User: My target is a ferroxidase from leotiomyceta: MPDAEDPKPPEPEPQEEATKPTDISYEEFNEYADQLFETLQGRLEDMQEADNSLEVEYAAGVMTVEIPNKGTYVLNKQPPNKQIWLSSPISGPKRFDWVVFGESMDQKEGGGTGDWIYLRDGSSLTQILRKEIGVEVGMTPDVE

The starting design is a 63-residue minibinder: QPKFYFKSAEGRREYFVMMMAALVLKYGDIDEAFEKYRERMEAYGLNPEEIREVKAEVARLLQ

Folding the sequences together gives this model.
């Protein structure tokens, strides 16, 4: 059986103060997670319609992304843990917590002040999606 | 057939446990989800005993 090397952790670790999940309410968790899933769904649907390079489906809090050369990605909310879970056929299973970087990241501007981080290895959900699928999900909603 | 980069037996099992746990939530029925993906698991090298173990672990995760 061909055996590629184990998935690598992402780039350098966050600053020392970013080693724990940010303490957020279930309401905040759902807001941040739903924003991610809505953005991701829209962009993946655009990719699907543009050249049929993947197939995306989102239902009941679970997103599946079928990519012919890579396999099946599954992402879902895990509200009891305030996590997003990813099953990647390339980098494996990961469980992400919401982490705000920097001690004084009080403001919520259009650049976003946090990310979904797998604390065991420091990997970022948004970076994995960019690197493995080619989709960007850092968002800044505009006014109408 | 999709390519599956992560080929160790333990890695395949771990991937399918998390994947199937999420899919059971999506379909609302563990038997339905496992029937839909049985051939996928077999194609990636899981034998029937391994599939039963994945199903048992998923059931525990979703209790």
């Amino acid at each position: 059986m061909p055996d590629a090397e184990d998935p690598k952790p992402p780039e350098p670790e966050p600053q020392e103060e970013a080693t724990k999940p940010t303490d957020i309410s279930y309401e905040e968790f759902n807001e941040y997670a739903d924003q991610l899933f809505e953005t991701l769904q829209g962009r993946l649907e655009d990719m699907q319609e543009a050249d049929n390079s993947l197939e995306v489906e989102y239902a009941a809090g679970v997103m599946t992304v079928e990519i012919p050369n890579k396999g099946t990605y599954v992402l879902n909310k895990q509200p009891p843990n305030k996590q997003i879970w990813l099953s990647s056929p390339i980098s494996g299973p990961k469980r992400f917590d919401w982490v705000v970087f920097g001690e004084s990241m009080d403001q919520k501007e259009g650049g976003g002040t946090g990310d979904w981080i797998y604390l065991r290895d420091g990997s970022s959900l948004t970076q994995i999606l960019r690197k493995e699928i080619g989709v960007e999900v850092g968002m800044t909603p505009d006014v109408e | 057939q999709p390519k599956f980069y992560f080929k160790s037996a333990e890695g395949r099992r771990e991937y399918f446990v998390m994947m199937m746990a999420a899919l059971v939530l999506k379909y609302g029925d563990i038997d339905e989800a496992f029937e839909k993906y049985r051939e996928r698991m077999e194609a990636y090298g899981l034998n029937p005993e391994e599939i039963r173990e994945v199903k048992a672990e998923v059931a525990r995760l979703l209790q």

How does it sit?

Model: It lies across the target's strands and adjoining loops. On binder helix 1, Y15 meets the target's S87 to P89 stretch, M18 and M19 rest on the strands, and K26 pairs with target E57. On helix 2, R40 pairs with target E66. All structures and binding changes here are computed, not measured.

User: Binder K3, in the opening loop, grazes target N69, while M18 lies against target W85, P93 and R95. Give me a call on K3E with M18N: keep, cut, or indifferent?

Model: Indifferent; predicted binding is flat. E3 still grazes N69, but the smaller, polar N18 retains only P93, and binder A22 leaves target N76. Those losses seem tolerable here. The starting design remains the template, the best so far, on which each trial builds.

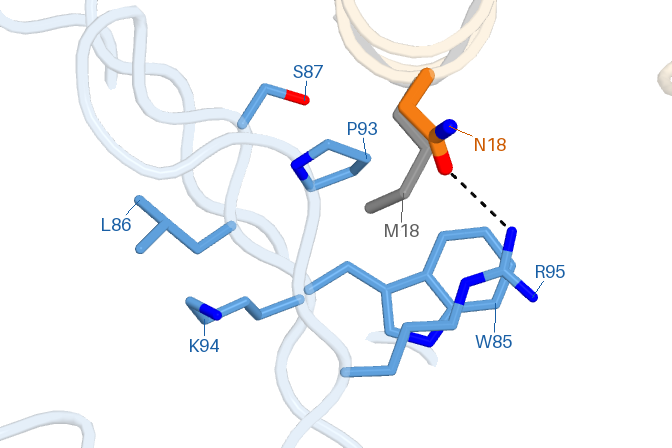
M18N, with the old side chain gray, the new one orange, and target residues including W85, P93 and R95 blue. In every panel, a dashed line is a polar contact in that particular model; some don't hold up in repeat predictions, and the text doesn't count them.

User: On binder helix 1, R12 has no stable contact and L23 brushes target T64. Does R12Y with L23N strengthen binding?

Model: No, predicted binding gets far weaker. The binder cannot be placed reliably, so contacts offer no explanation. Asparagine suits helices poorly and may unsettle this one, though neither edit is isolated.

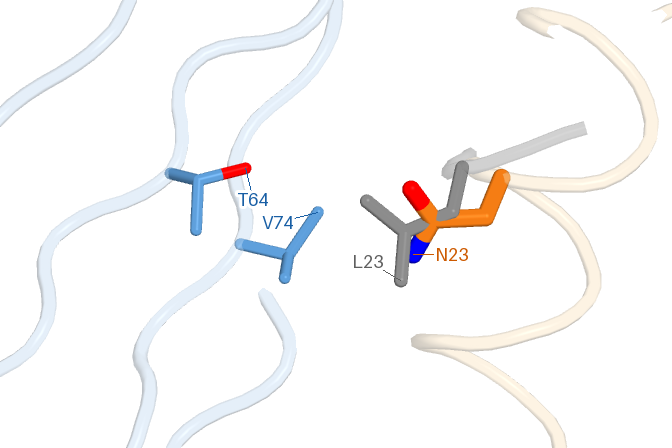
L23N beside target T64 and V74.

User: Claim: K3E with R12V, at two binder positions with little target contact, beats the template. Agree or disagree?

Model: Disagree; it's predicted to be about equal. Neither new residue holds a contact, and binder F4 slips off target P89. Both positions appear peripheral.

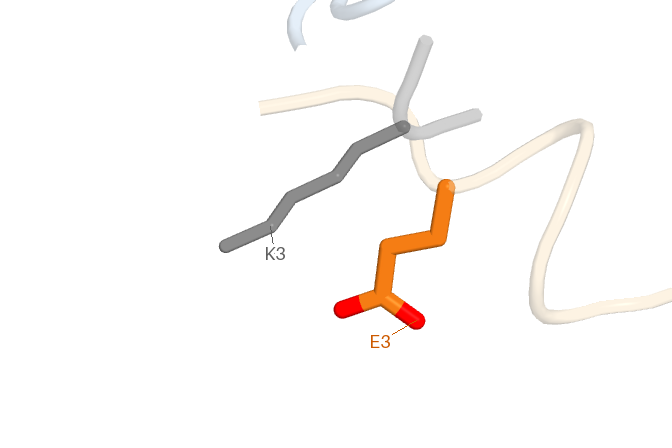
K3E, with the old binder overlaid on the new pose and no target residue near enough to draw.

User: Besides its salt bridge, binder R40 hydrogen-bonds to target T72. Your call on R40H plus M18N, beside target W85: keep, cut, or indifferent?

Model: Cut; computed binding worsens, with no dependable pose. M18N was tolerated earlier, so suspicion falls on R40H or the combination. Histidine is shorter and mostly uncharged, probably a poor partner for target E66.

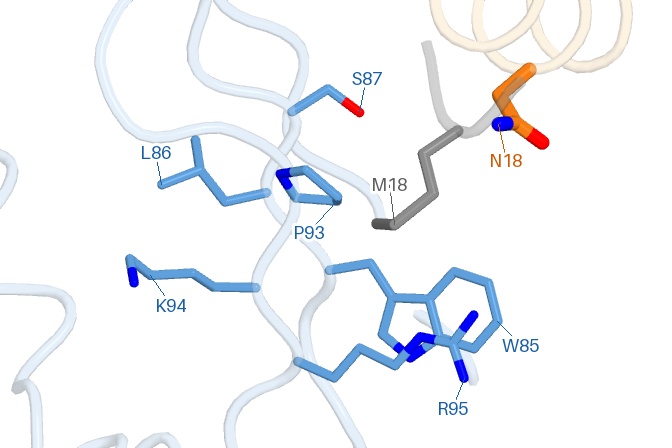
M18N near target W85, P93 and R95.

User: On binder helix 1, E14 rests on target P93, and L25 skims target A60, V62, N76 and Q78. Does E14S with L25Y strengthen binding?

Model: No, it is expected to weaken. The placement is uncertain, so I can only guess that serine gives up useful contact or tyrosine crowds the strands.

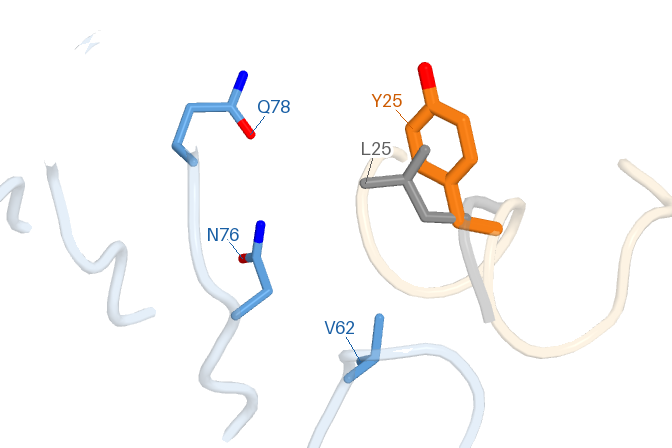
L25Y beside target V62, N76 and Q78.

User: Binder Y5, in the loop, lightly touches target P89 and I90, and M18 covers target W85. Claim: Y5A with M18I binds better. Agree?

Model: Disagree; it binds far worse in the prediction, and no trustworthy pose emerges. Branched isoleucine may fit badly where flexible methionine lay, or the loop may need its ring.

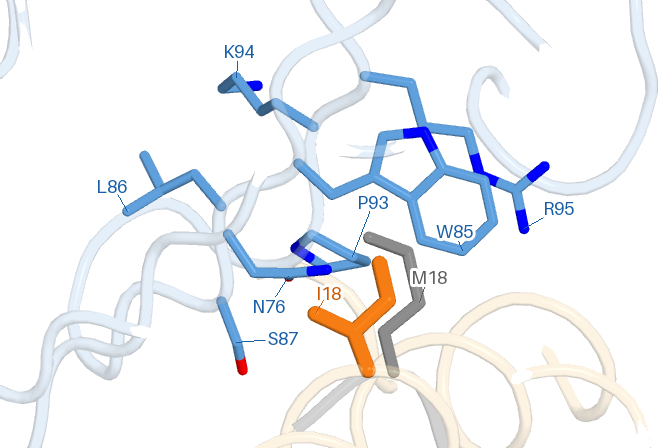
M18I among target N76, W85, P93 and R95.

User: Binder Y15 lies on target S87, S88 and P89 and hydrogen-bonds to the T72 backbone. Keep, cut, or indifferent on Y15M with M18N, again beside target W85?

Model: Cut; modelled binding worsens. M15 retains only P89, which binder F4 loses. N18 touches target P93 and hydrogen-bonds to S87, R95 and the L86 backbone, but these bonds apparently cannot make up for the aromatic ring's broad contact.

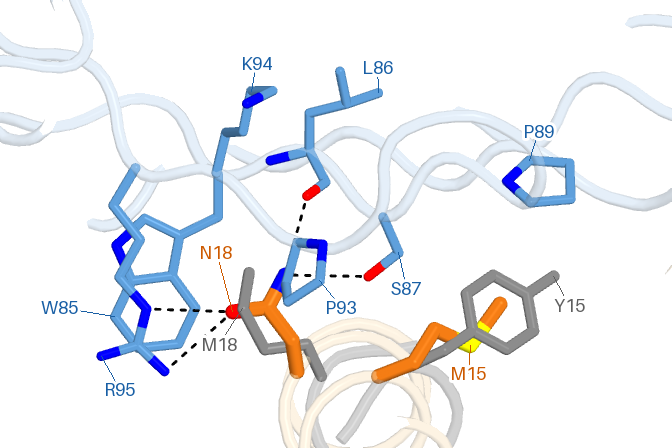
M18N and Y15M with target L86, S87, P89 and R95.

User: Binder F4 leans on target P89, which Y5 only grazes. Does F4I with Y5N strengthen binding?

Model: No, predicted binding gets weaker. I4 reaches target P89, I90 and S91, while N5 has no lasting contact. Losing one or both rings may cost more than that wider reach gains.

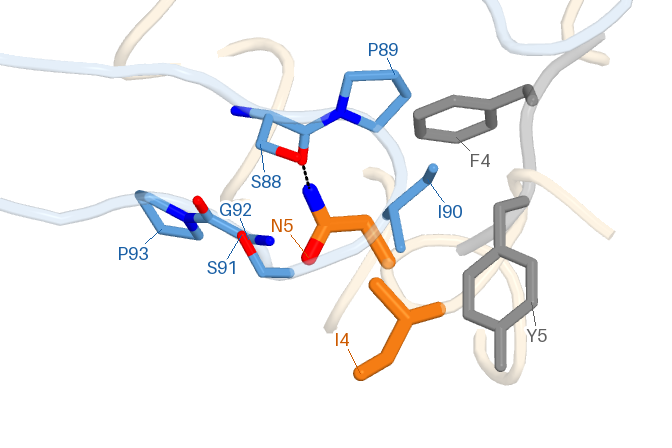
F4I and Y5N near target P89, I90 and S91, with the old binder overlaid on the new pose.

User: Binder F6, also in the loop, meets target P89 more faintly than F4 does. Claim: F4Y with F6Y beats the template. Agree or disagree?

Model: Agree, it's predicted to bind better and becomes the template. Y4 lies against target K70 and I90, Y6 settles on P89, and binder Y5 gains a backbone-to-backbone hydrogen bond with P89. Together the tyrosines seem to seat the binder's loop along the target's.

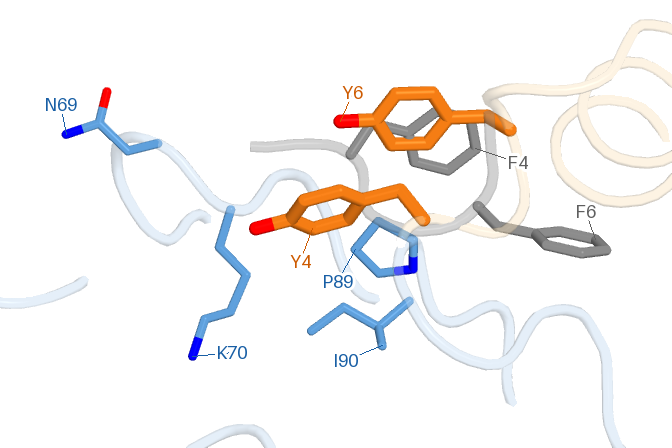
F4Y and F6Y near target K70, P89 and I90, with the old binder overlaid on the new pose.

User: Binder Y15 still bonds to target T72, and K26 touches target V62 while pairing with E57. Your call on Y15F with K26M?

Model: Cut; predicted binding worsens sharply. F15 loses the T72 bond but adds target G92 and P93. M26 spreads over target E57, Y58, A59, V62 and T64 without a salt bridge. Binder Y5 also loses its backbone bonds to target P89 and I90. Extra packing may not repay these polar losses.

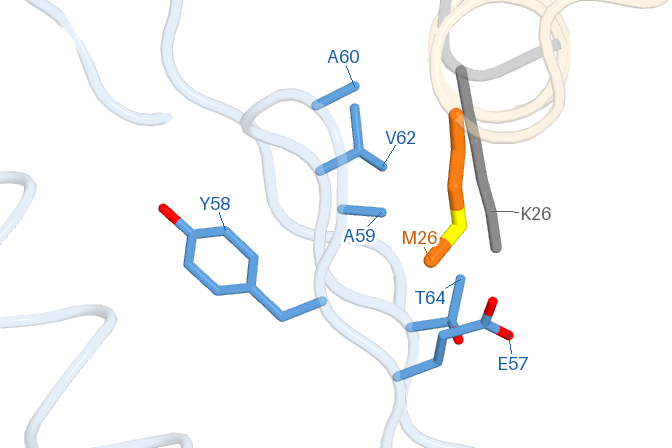
K26M beside target E57, A59, V62 and T64.

User: Binder G11, in the loop before helix 1, has no regular contact. Does G11I strengthen binding when paired with Y15F, which removes the hydroxyl bonded to target T72?

Model: No, computed binding gets far weaker. I11 grazes target P93, and F15 sits as in the last trial. Binder E14 gains a salt bridge to target R95, but Y4 leaves target K70 and I90, and binder Y5 loses its I90 bond. Replacing flexible glycine may distort the loop.

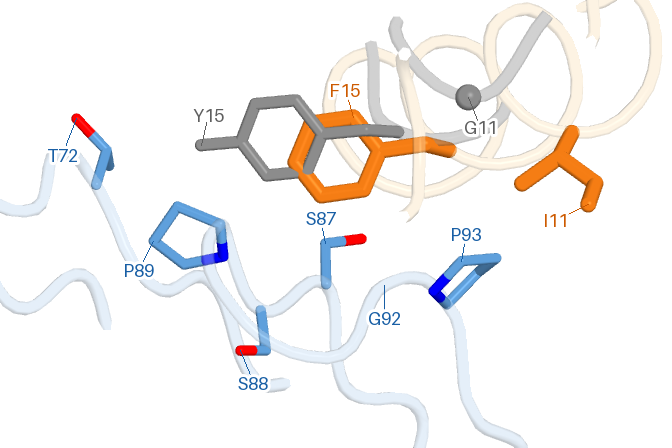
Y15F and G11I with target T72, P89 and P93.

User: Binder Y5 bonds to the backbone of target P89 and I90 and covers S91, G92 and P93. Binder F16, on helix 1, holds no contact. Claim: Y5K with F16M binds better. Agree?

Model: Disagree; it's expected to bind worse. K5 touches only I90, and M16 stays out of contact. Binder Y6 moves from P89 into the place Y5 held, and Y4 loses its packing, suggesting the loop slips out of register.

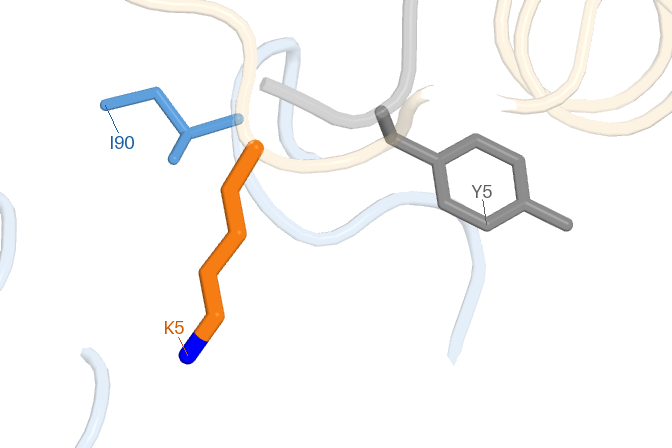
Y5K beside target I90, with the old binder overlaid on the new pose.

User: Take binder Y15, bonded to target T72, and its noncontacting neighbor. Y15F with F16I: keep, cut, or indifferent?

Model: Keep; predicted binding improves greatly, making this the template. F15 spans target S87, S88, P89, G92 and P93, while I16 makes no stable contact. Binder K26 adds packing against target A59 and T64, and R40 against target G71, though M19 leaves target T72. F15 made the same contacts in two much poorer variants, so they cannot explain the gain alone. Perhaps I16 adjusts the helix while the loop and salt bridges stay intact.

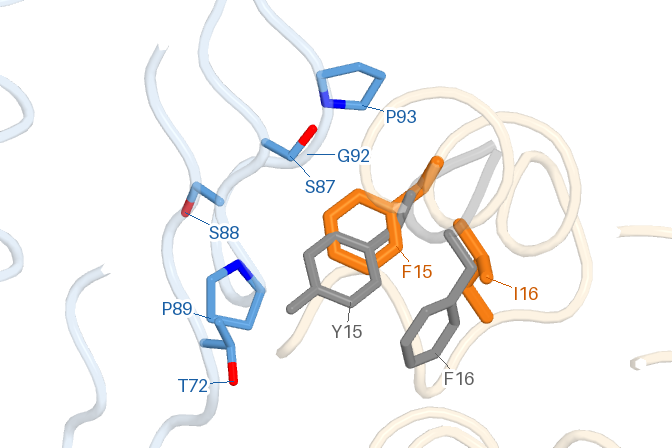
Y15F and F16I with target T72, S87, P89 and P93.

User: Binder Y6 rests on target P89, and R40 engages target E66, G71 and T72. Does Y6F with R40Y strengthen binding?

Model: No, modelled binding gets far weaker, with no reliable placement. As with histidine, losing the charge facing E66 is a plausible cause, though Y6F may contribute.

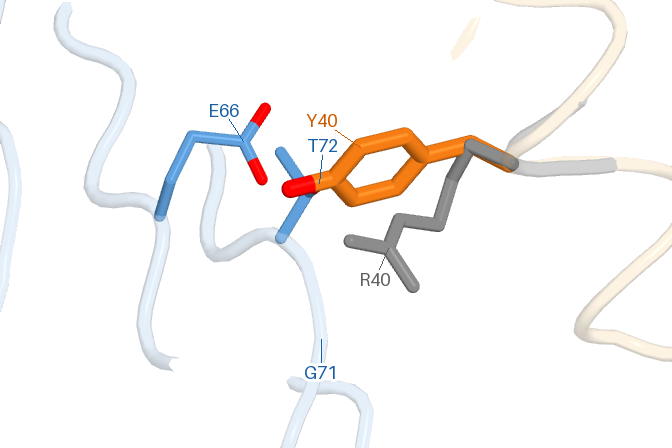
R40Y near target E66, G71 and T72, with the variant overlaid on the earlier pose.

User: Binder M18 still covers target W85, P93 and R95. Y44, on helix 2, touches target P89 and bonds to the T72 backbone. Claim: M18Y with Y44Q beats the template. Agree?

Model: Disagree; it's predicted to bind far worse, and its pose is unresolved. Tyrosine may be too bulky at 18, or glutamine may fail to replace the ring and hydroxyl at 44.

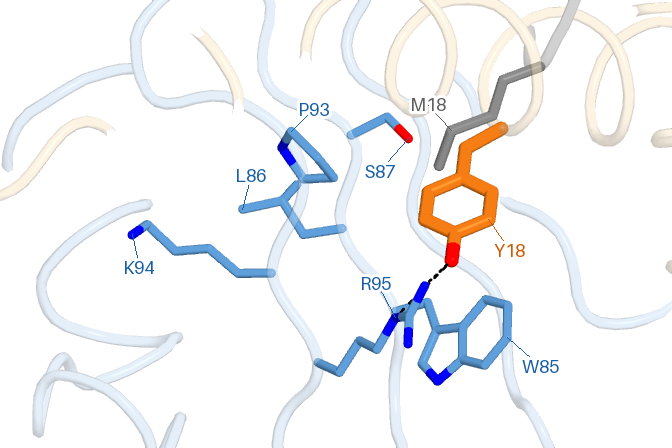
M18Y among target W85, P93 and R95.

User: Binder K3 now grazes target I90. K26 pairs with target E57, hydrogen-bonds to T64 and touches A59 and V62. Your call on K3E with K26L?

Model: Cut; computed binding worsens. E3 still grazes I90, while L26 retains only A59 and V62. Since K3E was tolerated earlier, losing the polar contacts at 26 is the likelier cause.

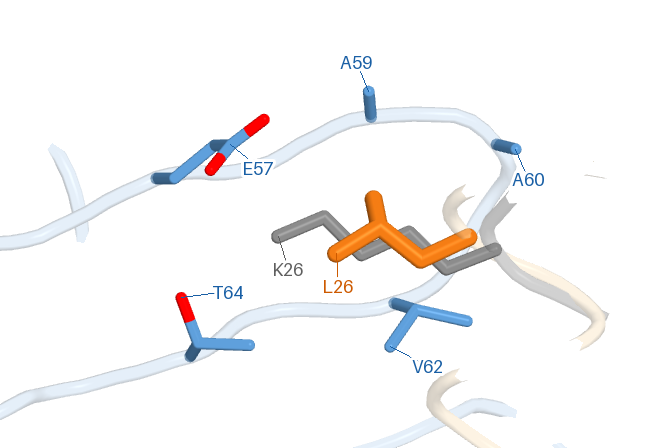
K26L beside target E57, A59, V62 and T64.

User: Does G11I, at the contact-free binder glycine, with K26M, opposite target E57, strengthen binding?

Model: No, predicted binding gets weaker. I11 finds no steady partner, and M26 packs broadly but forms neither the salt bridge nor the hydrogen bond. Binder Y4 and Y5 each lose a hydrogen bond too. Either the missing charge or a disturbed loop could be responsible.

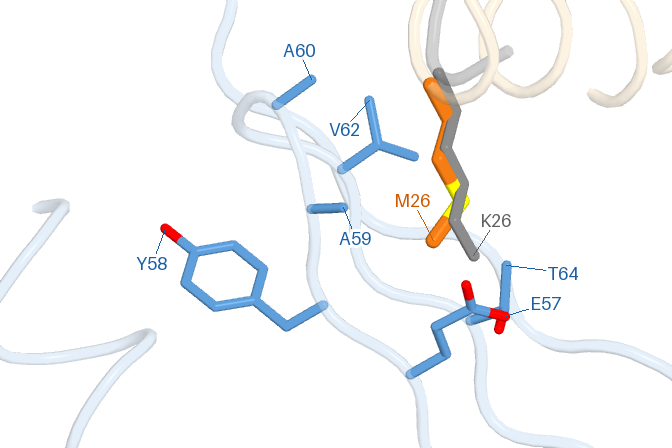
K26M with target E57, Y58, V62 and T64.

User: Binder Y4 bonds to the backbone of target N69 and lies on K70 and I90. Y27, on helix 1, brushes target E57. Claim: Y4F with Y27N binds better. Agree?

Model: Disagree; it's expected to bind far worse. F4 retains only I90, N27 has no stable contact, and binder Y5 loses its bond to target P89. The hydroxyl at 4 may anchor the loop, although asparagine could also weaken the helix.

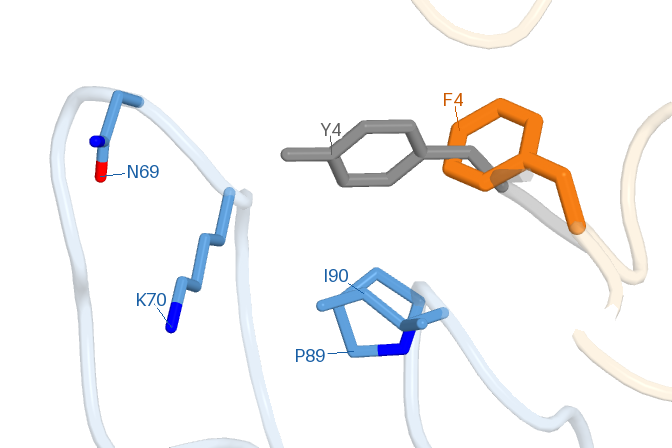
Y4F beside target N69, K70, P89 and I90.

User: Which design is best overall?

Model: The one carrying F4Y, F6Y, Y15F and F16I: QPKYYYKSAEGRREFIVMMMAALVLKYGDIDEAFEKYRERMEAYGLNPEEIREVKAEVARLLQ

It is predicted to bind far better than the start, with a confidently modelled interface.

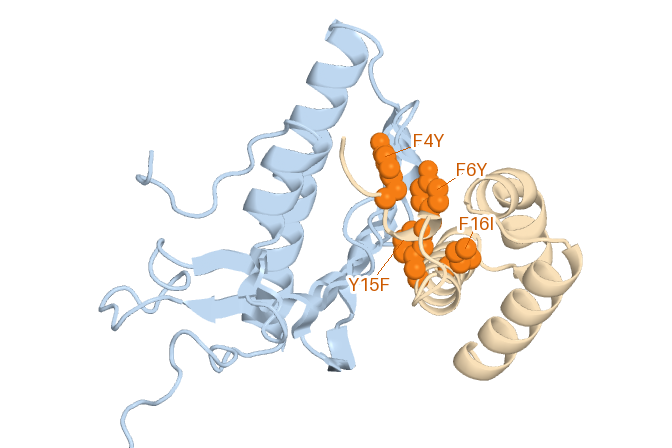
The final complex, with the target pale blue, the binder pale orange and the side chains changed from the start as orange spheres.

User: What does this target want from a binder?

Model: The predictions favor aromatic rings around the target's S88 to G92 loop. In the binder's own loop, that means tyrosines at 4, 5 and 6, with Y5 pairing backbone to backbone with target P89 and I90. From the helices, it means Y44 and F15, the latter favored only alongside I16.

Over the strands, they favor nonpolar side chains: binder M18 against target W85, and binder M19 and L23 against target V74. Long, positive side chains supply the salt bridges, binder K26 to target E57 and binder R40 to target E66.

Binder positions 3 and 12 look more forgiving. Because edits came in pairs, individual blame is uncertain, but the predictions argue against removing the charge at 26 or 40, stripping rings from 4, 5, 15 or 44, putting isoleucine at 11, or placing branched or bulky residues at 18.